The starting design is a 115-residue nanobody that finds no confident pose on its target, an SDR family NAD(P)-dependent oxidoreductase from Bacteroidota (the sequence used may be just one domain of it). All structures and outcomes here are computational predictions of the binding interface, not measurements.

Target: MKNVLVTGANKGIGFEVAKQLAELGYFVFLGCRDLKKGLEAVDSLKELDILNVEALKIDVSDLASVREAASVLTSKIEVLDVLINAGSLESR

Starting nanobody: QVQLVESGGGLVQAGGSLRLSCAASGFTISGYFMAWYRQAPGKEREWVAAIDIDSTYTKYADSVKGRFTISRDNAKNTVYLQMNSLKPEDTAVYYCYVHYRRDYWGQGTQVTVSA

In silico complex, binder last:
Amino acid sequence: MKNVLVTGANKGIGFEVAKQLAELGYFVFLGCRDLKKGLEAVDSLKELDILNVEALKIDVSDLASVREAASVLTSKIEVLDVLINAGSLESR
Amino acid sequence: QVQLVESGGGLVQAGGSLRLSCAASGFTISGYFMAWYRQAPGKEREWVAAIDIDSTYTKYADSVKGRFTISRDNAKNTVYLQMNSLKPEDTAVYYCYVHYRRDYWGQGTQVTVSA
Repeated sequence: MKNVLVTGANKGIGFEVAKQLAELGYFVFLGCRDLKKGLEAVDSLKELDILNVEALKIDVSDLASVREAASVLTSKIEVLDVLINAGSLESR
Repeated sequence: QVQLVESGGGLVQAGGSLRLSCAASGFTISGYFMAWYRQAPGKEREWVAAIDIDSTYTKYADSVKGRFTISRDNAKNTVYLQMNSLKPEDTAVYYCYVHYRRDYWGQGTQVTVSA
């Protein structure tokens, strides 16, 4: 199962991208700067029978947060196959 | 060294029950996505059941929904598949799967359901 990180994925375009990639059979790390909102978004996907997802706290504007997220990913996967920064895809 | 070892397979008559076990070693199963797959002779391996990282959600293939139950016992580092109301079409090798760093598979356990 290939690994994907979608940042800014708790709502909007990022959430829909994460959902569609999980439906295609990727394991999706749903990236959100607020872990609580990320967990809620993951629960929403699980209620839709999408279980190949996991929340990841990441704030792409904060280097310390990015380093911490990279450390977590290194412990969980060998290869990150796709990275999508969905926050840059939204007008807000 | 990460290992998944399935057990509990065997020969059973249609309508019977089996419980498969997947004992994990080399990592702690708590916090990881796990699943059961099966492969019948001449067919591709197909997904059967999945359990989320904290065991709150489970999902089943339509062909087994209502008959099979996946569960996790973190204290025993083991995942189970309870199979009830077995049918001949359930005959396959059953594989345990974990998404931990990369894909890991067990060796498989044979389940044979006679008419």

Residues are numbered sequentially along each chain, not by an antibody scheme. Each candidate carries mutations in the nanobody and is compared with the baseline, the best design so far.

## Candidate 1: position 101

What does Arg101→Asn do in CDR3, the third binding loop? Without a settled pose, the arginine has no contacts that can be trusted.

The mutation is predicted to be deleterious. It replaces a long, positive side chain with a short, neutral one, but the pose remains uncertain, so no particular interaction can be blamed.

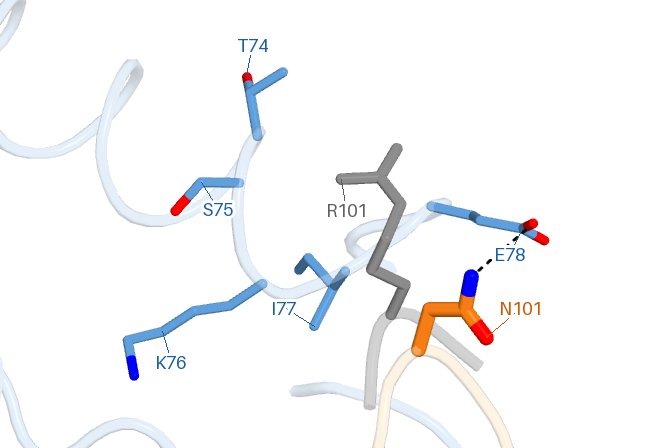
Arg101→Asn near target residues Thr74 to Glu78, with the old side chain gray, the new one orange and the target's residues blue. In every panel, a dashed line is a polar contact in that particular model; the text follows the consensus of the predictions, so the two can differ.

## Candidate 2: positions 31 and 97

How does the design fare with Gly31→Trp in CDR1 and Tyr97→Ser in CDR3? Neither original residue has a known partner on the target.

It ranks lower. One site gains an aromatic group and the other loses one, yet no reliable pose emerges, and their effects cannot be separated.

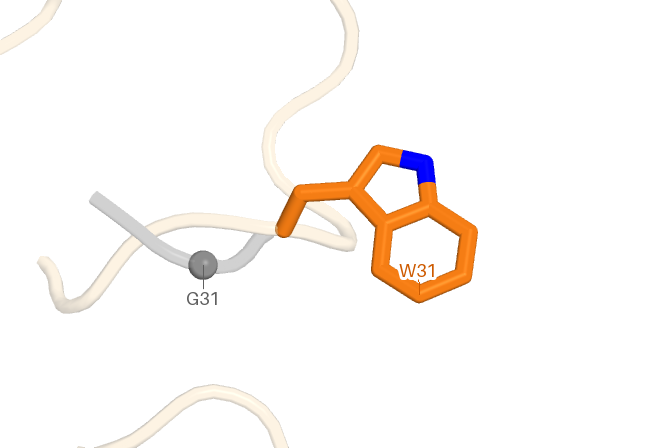
Gly31→Trp, with no target residue close enough to be drawn.

## Candidate 3: positions 50 and 57

What follows from enlarging two CDR2 residues, Ala50→Tyr and Tyr57→Trp? Their starting contacts are likewise unknown.

Predicted affinity falls. The added aromatic surface does not settle the nanobody on the target, and there are no dependable contacts to explain the loss.

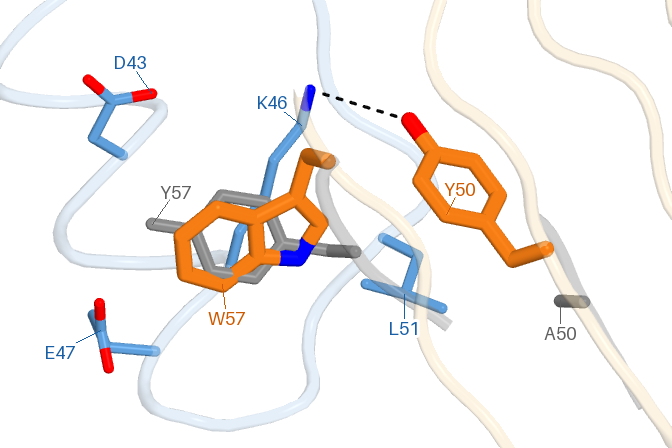
Tyr57→Trp and Ala50→Tyr, with target residues Asp43, Lys46, Glu47 and Leu51.

## Candidate 4: position 58

Where does Thr58→Ile leave the design? This CDR2 threonine has no established contact.

The candidate ranks below the baseline. Isoleucine keeps the branched shape and gives up the hydroxyl, but with the placement still unresolved, the cause is unclear.

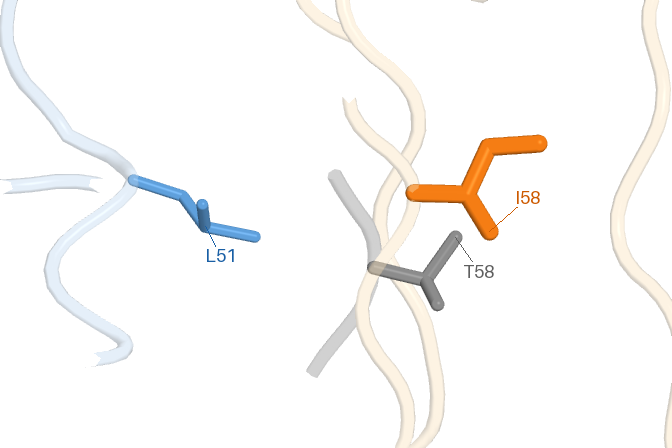
Thr58→Ile, with the target's Leu51.

## Candidate 5: positions 97 and 100

What if two CDR3 tyrosines change together, Tyr97→Phe and Tyr100→Leu? Neither can yet be assigned a target contact.

The pair is predicted to be deleterious. Both replacements are fairly large and hydrophobic, and the model still cannot place the nanobody with confidence. Either or both could be responsible.

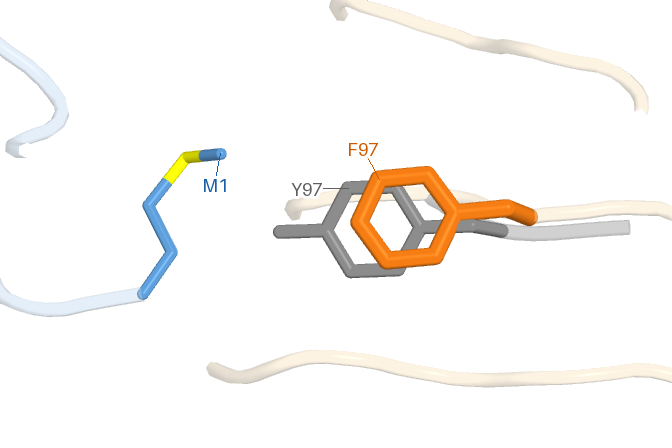
Tyr97→Phe, with the target's Met1.

## Candidate 6: positions 33 and 57

What is the effect of removing two rings, through Phe33→Val in CDR1 and Tyr57→Gly in CDR2? What they touch in the baseline is undetermined.

Predicted affinity drops, and the pose stays uncertain. Aromatic rings often supply broad packing surfaces, so their loss is a plausible cause, though an unconfirmed one.

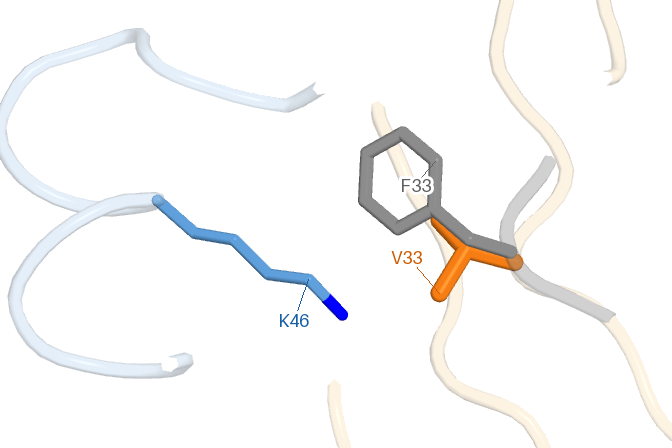
Phe33→Val near the target's Lys46, with the old binder laid onto the new pose.

## Candidate 7: position 100

How does Tyr100→Ala compare? The CDR3 tyrosine has no trustworthy contacts to go by.

This mutation is predicted to be beneficial and is carried forward. The nanobody now adopts a definable pose, in which Ala100 only grazes the target's Lys76 and Ile77. Since alanine contributes so little directly, the likely explanation is that removing the ring lets neighboring CDR3 residues settle against the target. That would also fit the poor showing of the candidate with the bulkier Leu100.

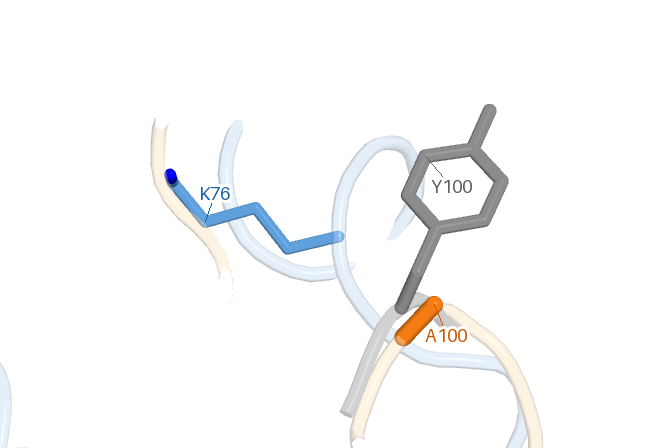
Tyr100→Ala, with the target's Lys76.

## Candidate 8: position 101

What happens with Arg101→Leu? In the new baseline, Arg101 hydrogen-bonds to the backbone of the target's Thr74 and Ile77, lies against Ile77, and forms a backbone-to-backbone hydrogen bond with Glu78.

The change is predicted to be neutral, so arginine stays. Leu101 loses the bonds to Thr74 and Ile77, but packs against the target's Lys76 and Ile77, and its backbone bonds with those of Lys76 and Glu78. One set of interactions appears to compensate for the other. Both residues offer a nonpolar stretch that asparagine lacks, although asparagine was tested only before a pose emerged.

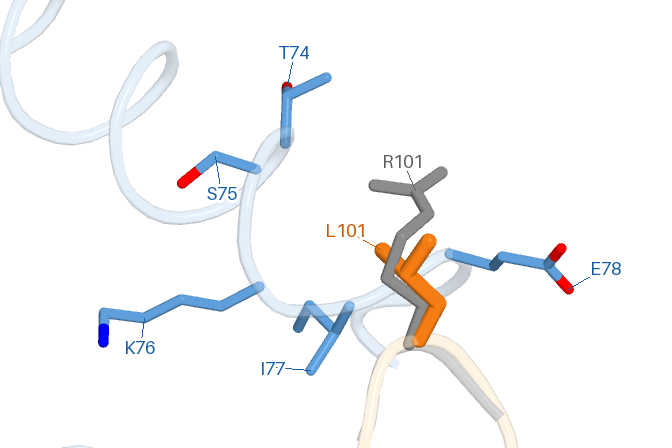
Arg101→Leu, with target residues Thr74 to Glu78.

## Candidate 9: positions 54 and 97

How do Asp54→Gln in CDR2 and Tyr97→Phe in CDR3 perform together? Asp54 has no lasting target contact, while Tyr97 rests against the target's Met1.

Predicted affinity rises, and both mutations join the baseline. Gln54 still has no steady partner, Phe97 keeps the Met1 contact, and the binder's Arg101 gains packing against the target's Glu78. A ring without a hydroxyl may suit the nonpolar methionine, but neither mutation is isolated here. Tyr97→Phe also appeared in the lower-ranked fifth candidate, so its company evidently matters.

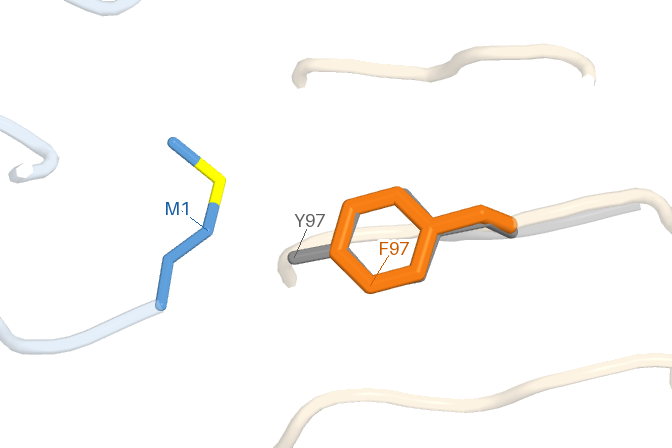
Tyr97→Phe, with the target's Met1.

## Candidate 10: positions 33 and 101

What comes of combining Phe33→Tyr with Arg101→Leu? Phe33 sits against the target's Met1, Phe27, Leu51 and Asn52. Arg101 bonds to the backbone of Thr74, Ile77 and Glu78 and packs against the latter two.

The candidate ranks about level with the baseline, which stands. Tyr33 keeps the same partners. Leu101 again packs against the target's Lys76 and Ile77 and makes backbone bonds with Lys76 and Glu78, while the binder's Arg102 loses its packing on Glu78. The gains and losses seem to cancel.

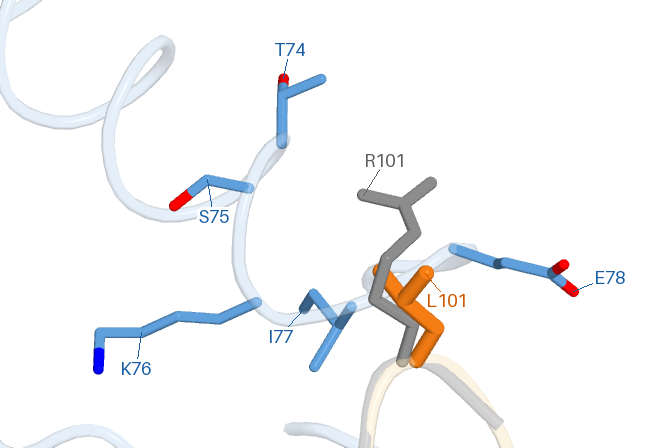
Arg101→Leu, with target residues Thr74 to Glu78.

## Candidate 11: position 33

What does Phe33→Tyr do alone? The phenylalanine covers the largely hydrophobic target patch of Met1, Phe27, Leu51 and Asn52.

Predicted affinity is essentially unchanged, and Phe33 is retained. Tyrosine touches the same residues without adding a hydrogen bond to the target. The shared ring probably does the work, with the hydroxyl merely tolerated.

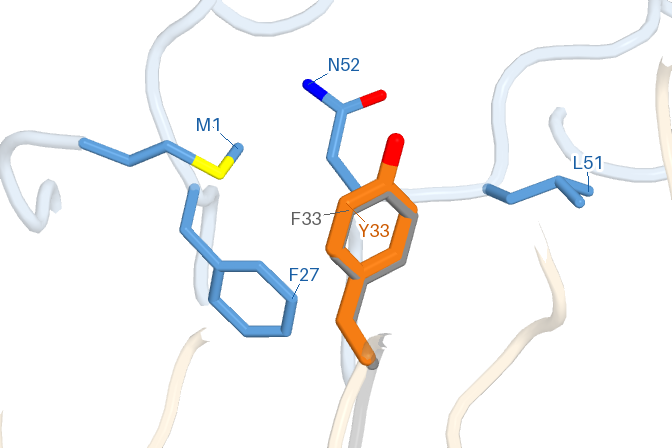
Phe33→Tyr, with target residues Met1, Phe27, Leu51 and Asn52.

## Candidate 12: positions 100 and 101

What is the result of Ala100→Arg with Arg101→Leu, which moves the positive charge one place along CDR3? Ala100 brushes the target's Lys76, and Arg101 engages Thr74, Ile77 and Glu78.

The combination ranks lower. Arg100 makes only glancing contact with the target's Lys76, while Leu101 packs along Lys76, Ile77 and Glu78 and keeps backbone bonds to Lys76 and Glu78. Because Leu101 was tolerated before, suspicion falls on Arg100, though it is not tested alone. Its bulk would fit the pattern of tyrosine and leucine at this position, and its charge may be unwelcome beside a lysine.

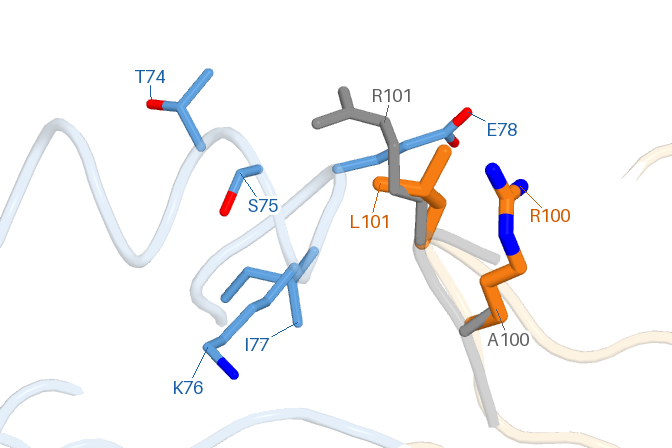
Arg101→Leu and Ala100→Arg, with target residues Thr74 to Glu78.

## Candidate 13: positions 29 and 34

How does the design respond to Ile29→Val and Met34→Ser in CDR1? Neither original residue touches the target consistently.

The pair is predicted to be beneficial, and both mutations are kept. The new residues make no steady target contact either, so contacts do not explain the gain. These positions usually face into the nanobody, and smaller side chains might shift the loop that carries Phe33. Neither can be credited separately.

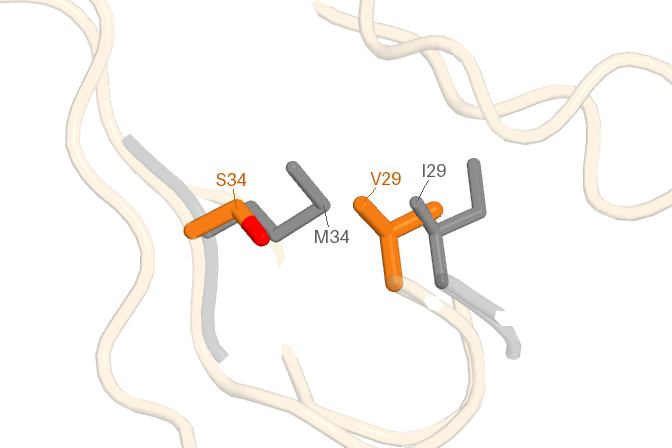
Ile29→Val and Met34→Ser, with no target residue close enough to be drawn.

## Candidate 14: position 33

With its CDR1 neighbors changed, what does Phe33→Tyr do now? Phe33 still lies against the target's Met1, Phe27, Leu51 and Asn52.

The mutation is predicted to be neutral and is not adopted. Tyr33 covers the same patch, suggesting that the two rings remain interchangeable in the altered loop.

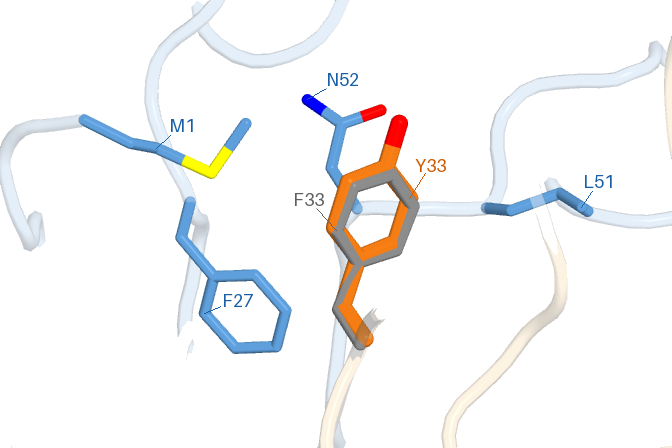
Phe33→Tyr, with target residues Met1, Phe27, Leu51 and Asn52.

## Candidate 15: position 54

What happens when Gln54→Asp restores the original CDR2 residue? Gln54 just reaches the target's Lys46.

The ranking hardly moves, so Gln54 stays. Aspartate could in principle pair with lysine, but its contact is equally marginal. This points to Tyr97→Phe as the likelier source of the ninth candidate's gain, although CDR1 has changed since then.

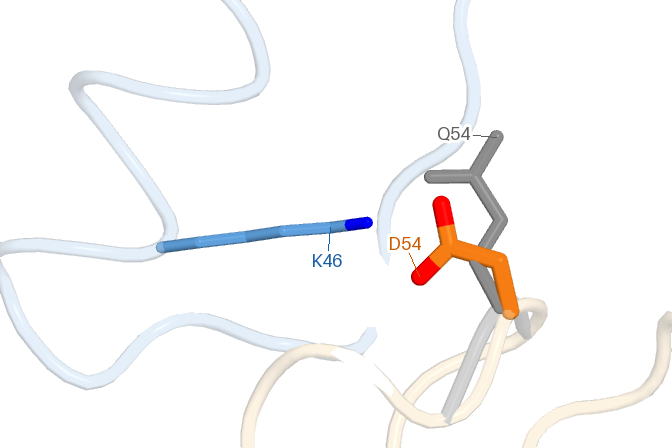
Gln54→Asp, with the target's Lys46.

## Candidate 16: positions 56 and 101

Where do Thr56→Ile in CDR2 and Arg101→Leu place the design? Thr56 has no steady target partner. Arg101 now hydrogen-bonds to the backbone of the target's Thr74, Ser75 and Ile77, packs against Ile77 and Glu78, and pairs backbones with Glu78.

Predicted affinity holds steady, and the baseline is unchanged. Ile56 finds no lasting contact. Leu101 packs against the target's Lys76 and Ile77 and preserves the backbone bond with Glu78. Nonpolar packing again seems able to stand in for arginine's hydrogen bonds.

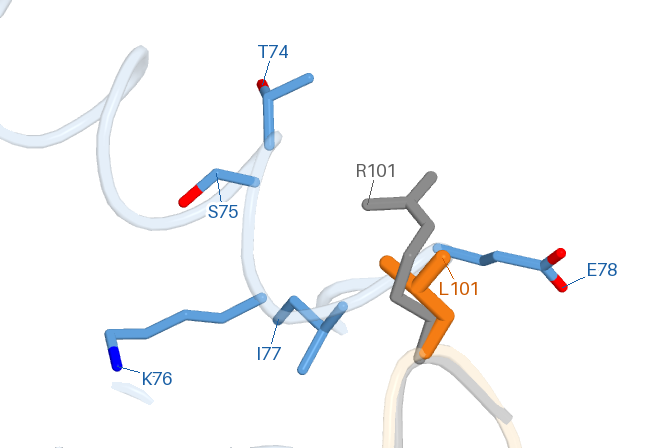
Arg101→Leu, with target residues Thr74 to Glu78.

## Candidate 17: positions 33 and 55

What does Phe33→Tyr yield alongside Ser55→Gly in CDR2? Phe33 occupies its patch on the target's Met1, Phe27, Leu51 and Asn52, while Ser55 makes no consistent contact.

The two are predicted to be neutral together, and neither is kept. Tyr33 preserves the packing, and Gly55 gains no partner. The binder's Arg101 loses its hydrogen bond to the backbone of the target's Ile77, which suggests that this bond is dispensable.

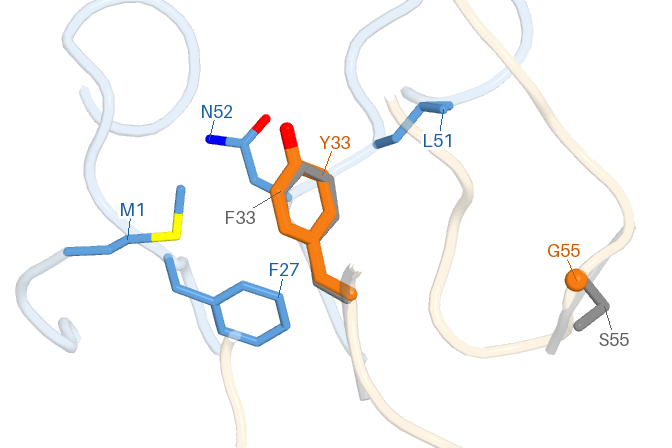
Phe33→Tyr and Ser55→Gly, with target residues Met1, Phe27, Leu51 and Asn52.

## Candidate 18: positions 33 and 54

How do Phe33→Tyr and Gln54→Asp behave in combination? Phe33 contacts the target's Met1, Phe27, Leu51 and Asn52, and Gln54 skims Lys46.

The candidate ranks about the same as the baseline, which remains in place. Each replacement keeps its predecessor's contacts, consistent with the neutral result each gave alone.

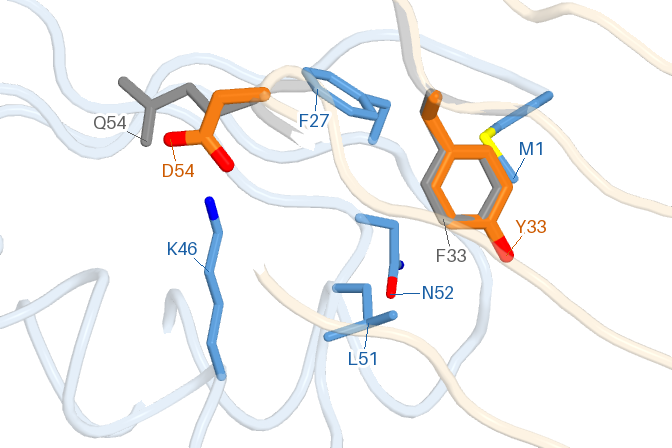
Phe33→Tyr and Gln54→Asp, with target residues Met1, Phe27, Lys46, Leu51 and Asn52.

## The resulting design

The best design is the thirteenth candidate, carrying Ile29→Val, Met34→Ser, Asp54→Gln, Tyr97→Phe and Tyr100→Ala. It ranks far higher than the start, and its predicted interface is moderately confident.

Final nanobody: QVQLVESGGGLVQAGGSLRLSCAASGFTVSGYFSAWYRQAPGKEREWVAAIDIQSTYTKYADSVKGRFTISRDNAKNTVYLQMNSLKPEDTAVYYCFVHARRDYWGQGTQVTVSA

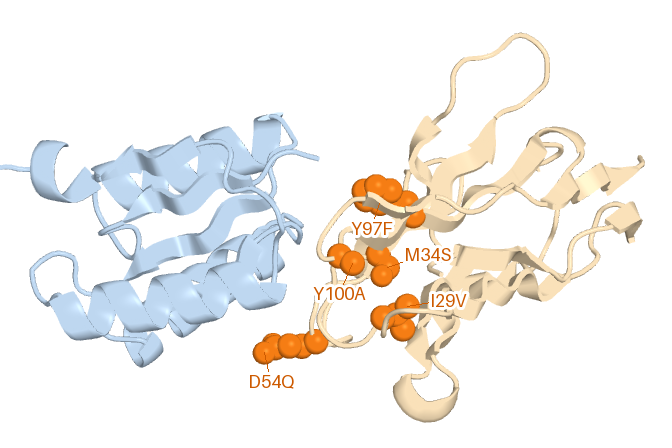
The whole final complex, with the target pale blue, the binder pale orange and the side chains that differ from the start as orange spheres.

## What the predictions favor against this target

The predictions favor an aromatic ring at binder position 33, either phenylalanine or tyrosine, over the target's Met1, Phe27, Leu51 and Asn52. Around that patch, the binder's Ile53 packs against the target's Phe27 and Glu54. The binder's His99 lies against Met1 and Phe27 and hydrogen-bonds to Asn3, while its Asp103 packs against Met1 and bonds to that residue's backbone. Phenylalanine is the tentative preference at binder position 97.

CDR2 also meets a target helix and the loop after it. The binder's Asp52 forms a salt bridge with Lys46 and touches Leu51, its Tyr57 lies across Lys46, Glu47 and Leu51, and its Lys59 packs against Asp49 and Leu51 and bonds to the Asp49 backbone. In CDR3, position 101 follows the target from Thr74 to Glu78 and accepts arginine or leucine, both of which pair backbones with Glu78. The binder's Arg102 adds a salt bridge to that glutamate. Positions 52, 53, 59, 99, 102 and 103 were never varied, so their roles rest on the modelled structure alone.

The clearest preference is for a small residue at binder position 100, apparently to let its neighbors reach the target. The smaller pair at 29 and 34 is also favored, while the changes tried at 54, 55 and 56 seem to matter little. The predictions argue against bulk at 100 and, less firmly because no pose had yet formed, against asparagine at 101, isoleucine at 58, and removing both rings at 33 and 57.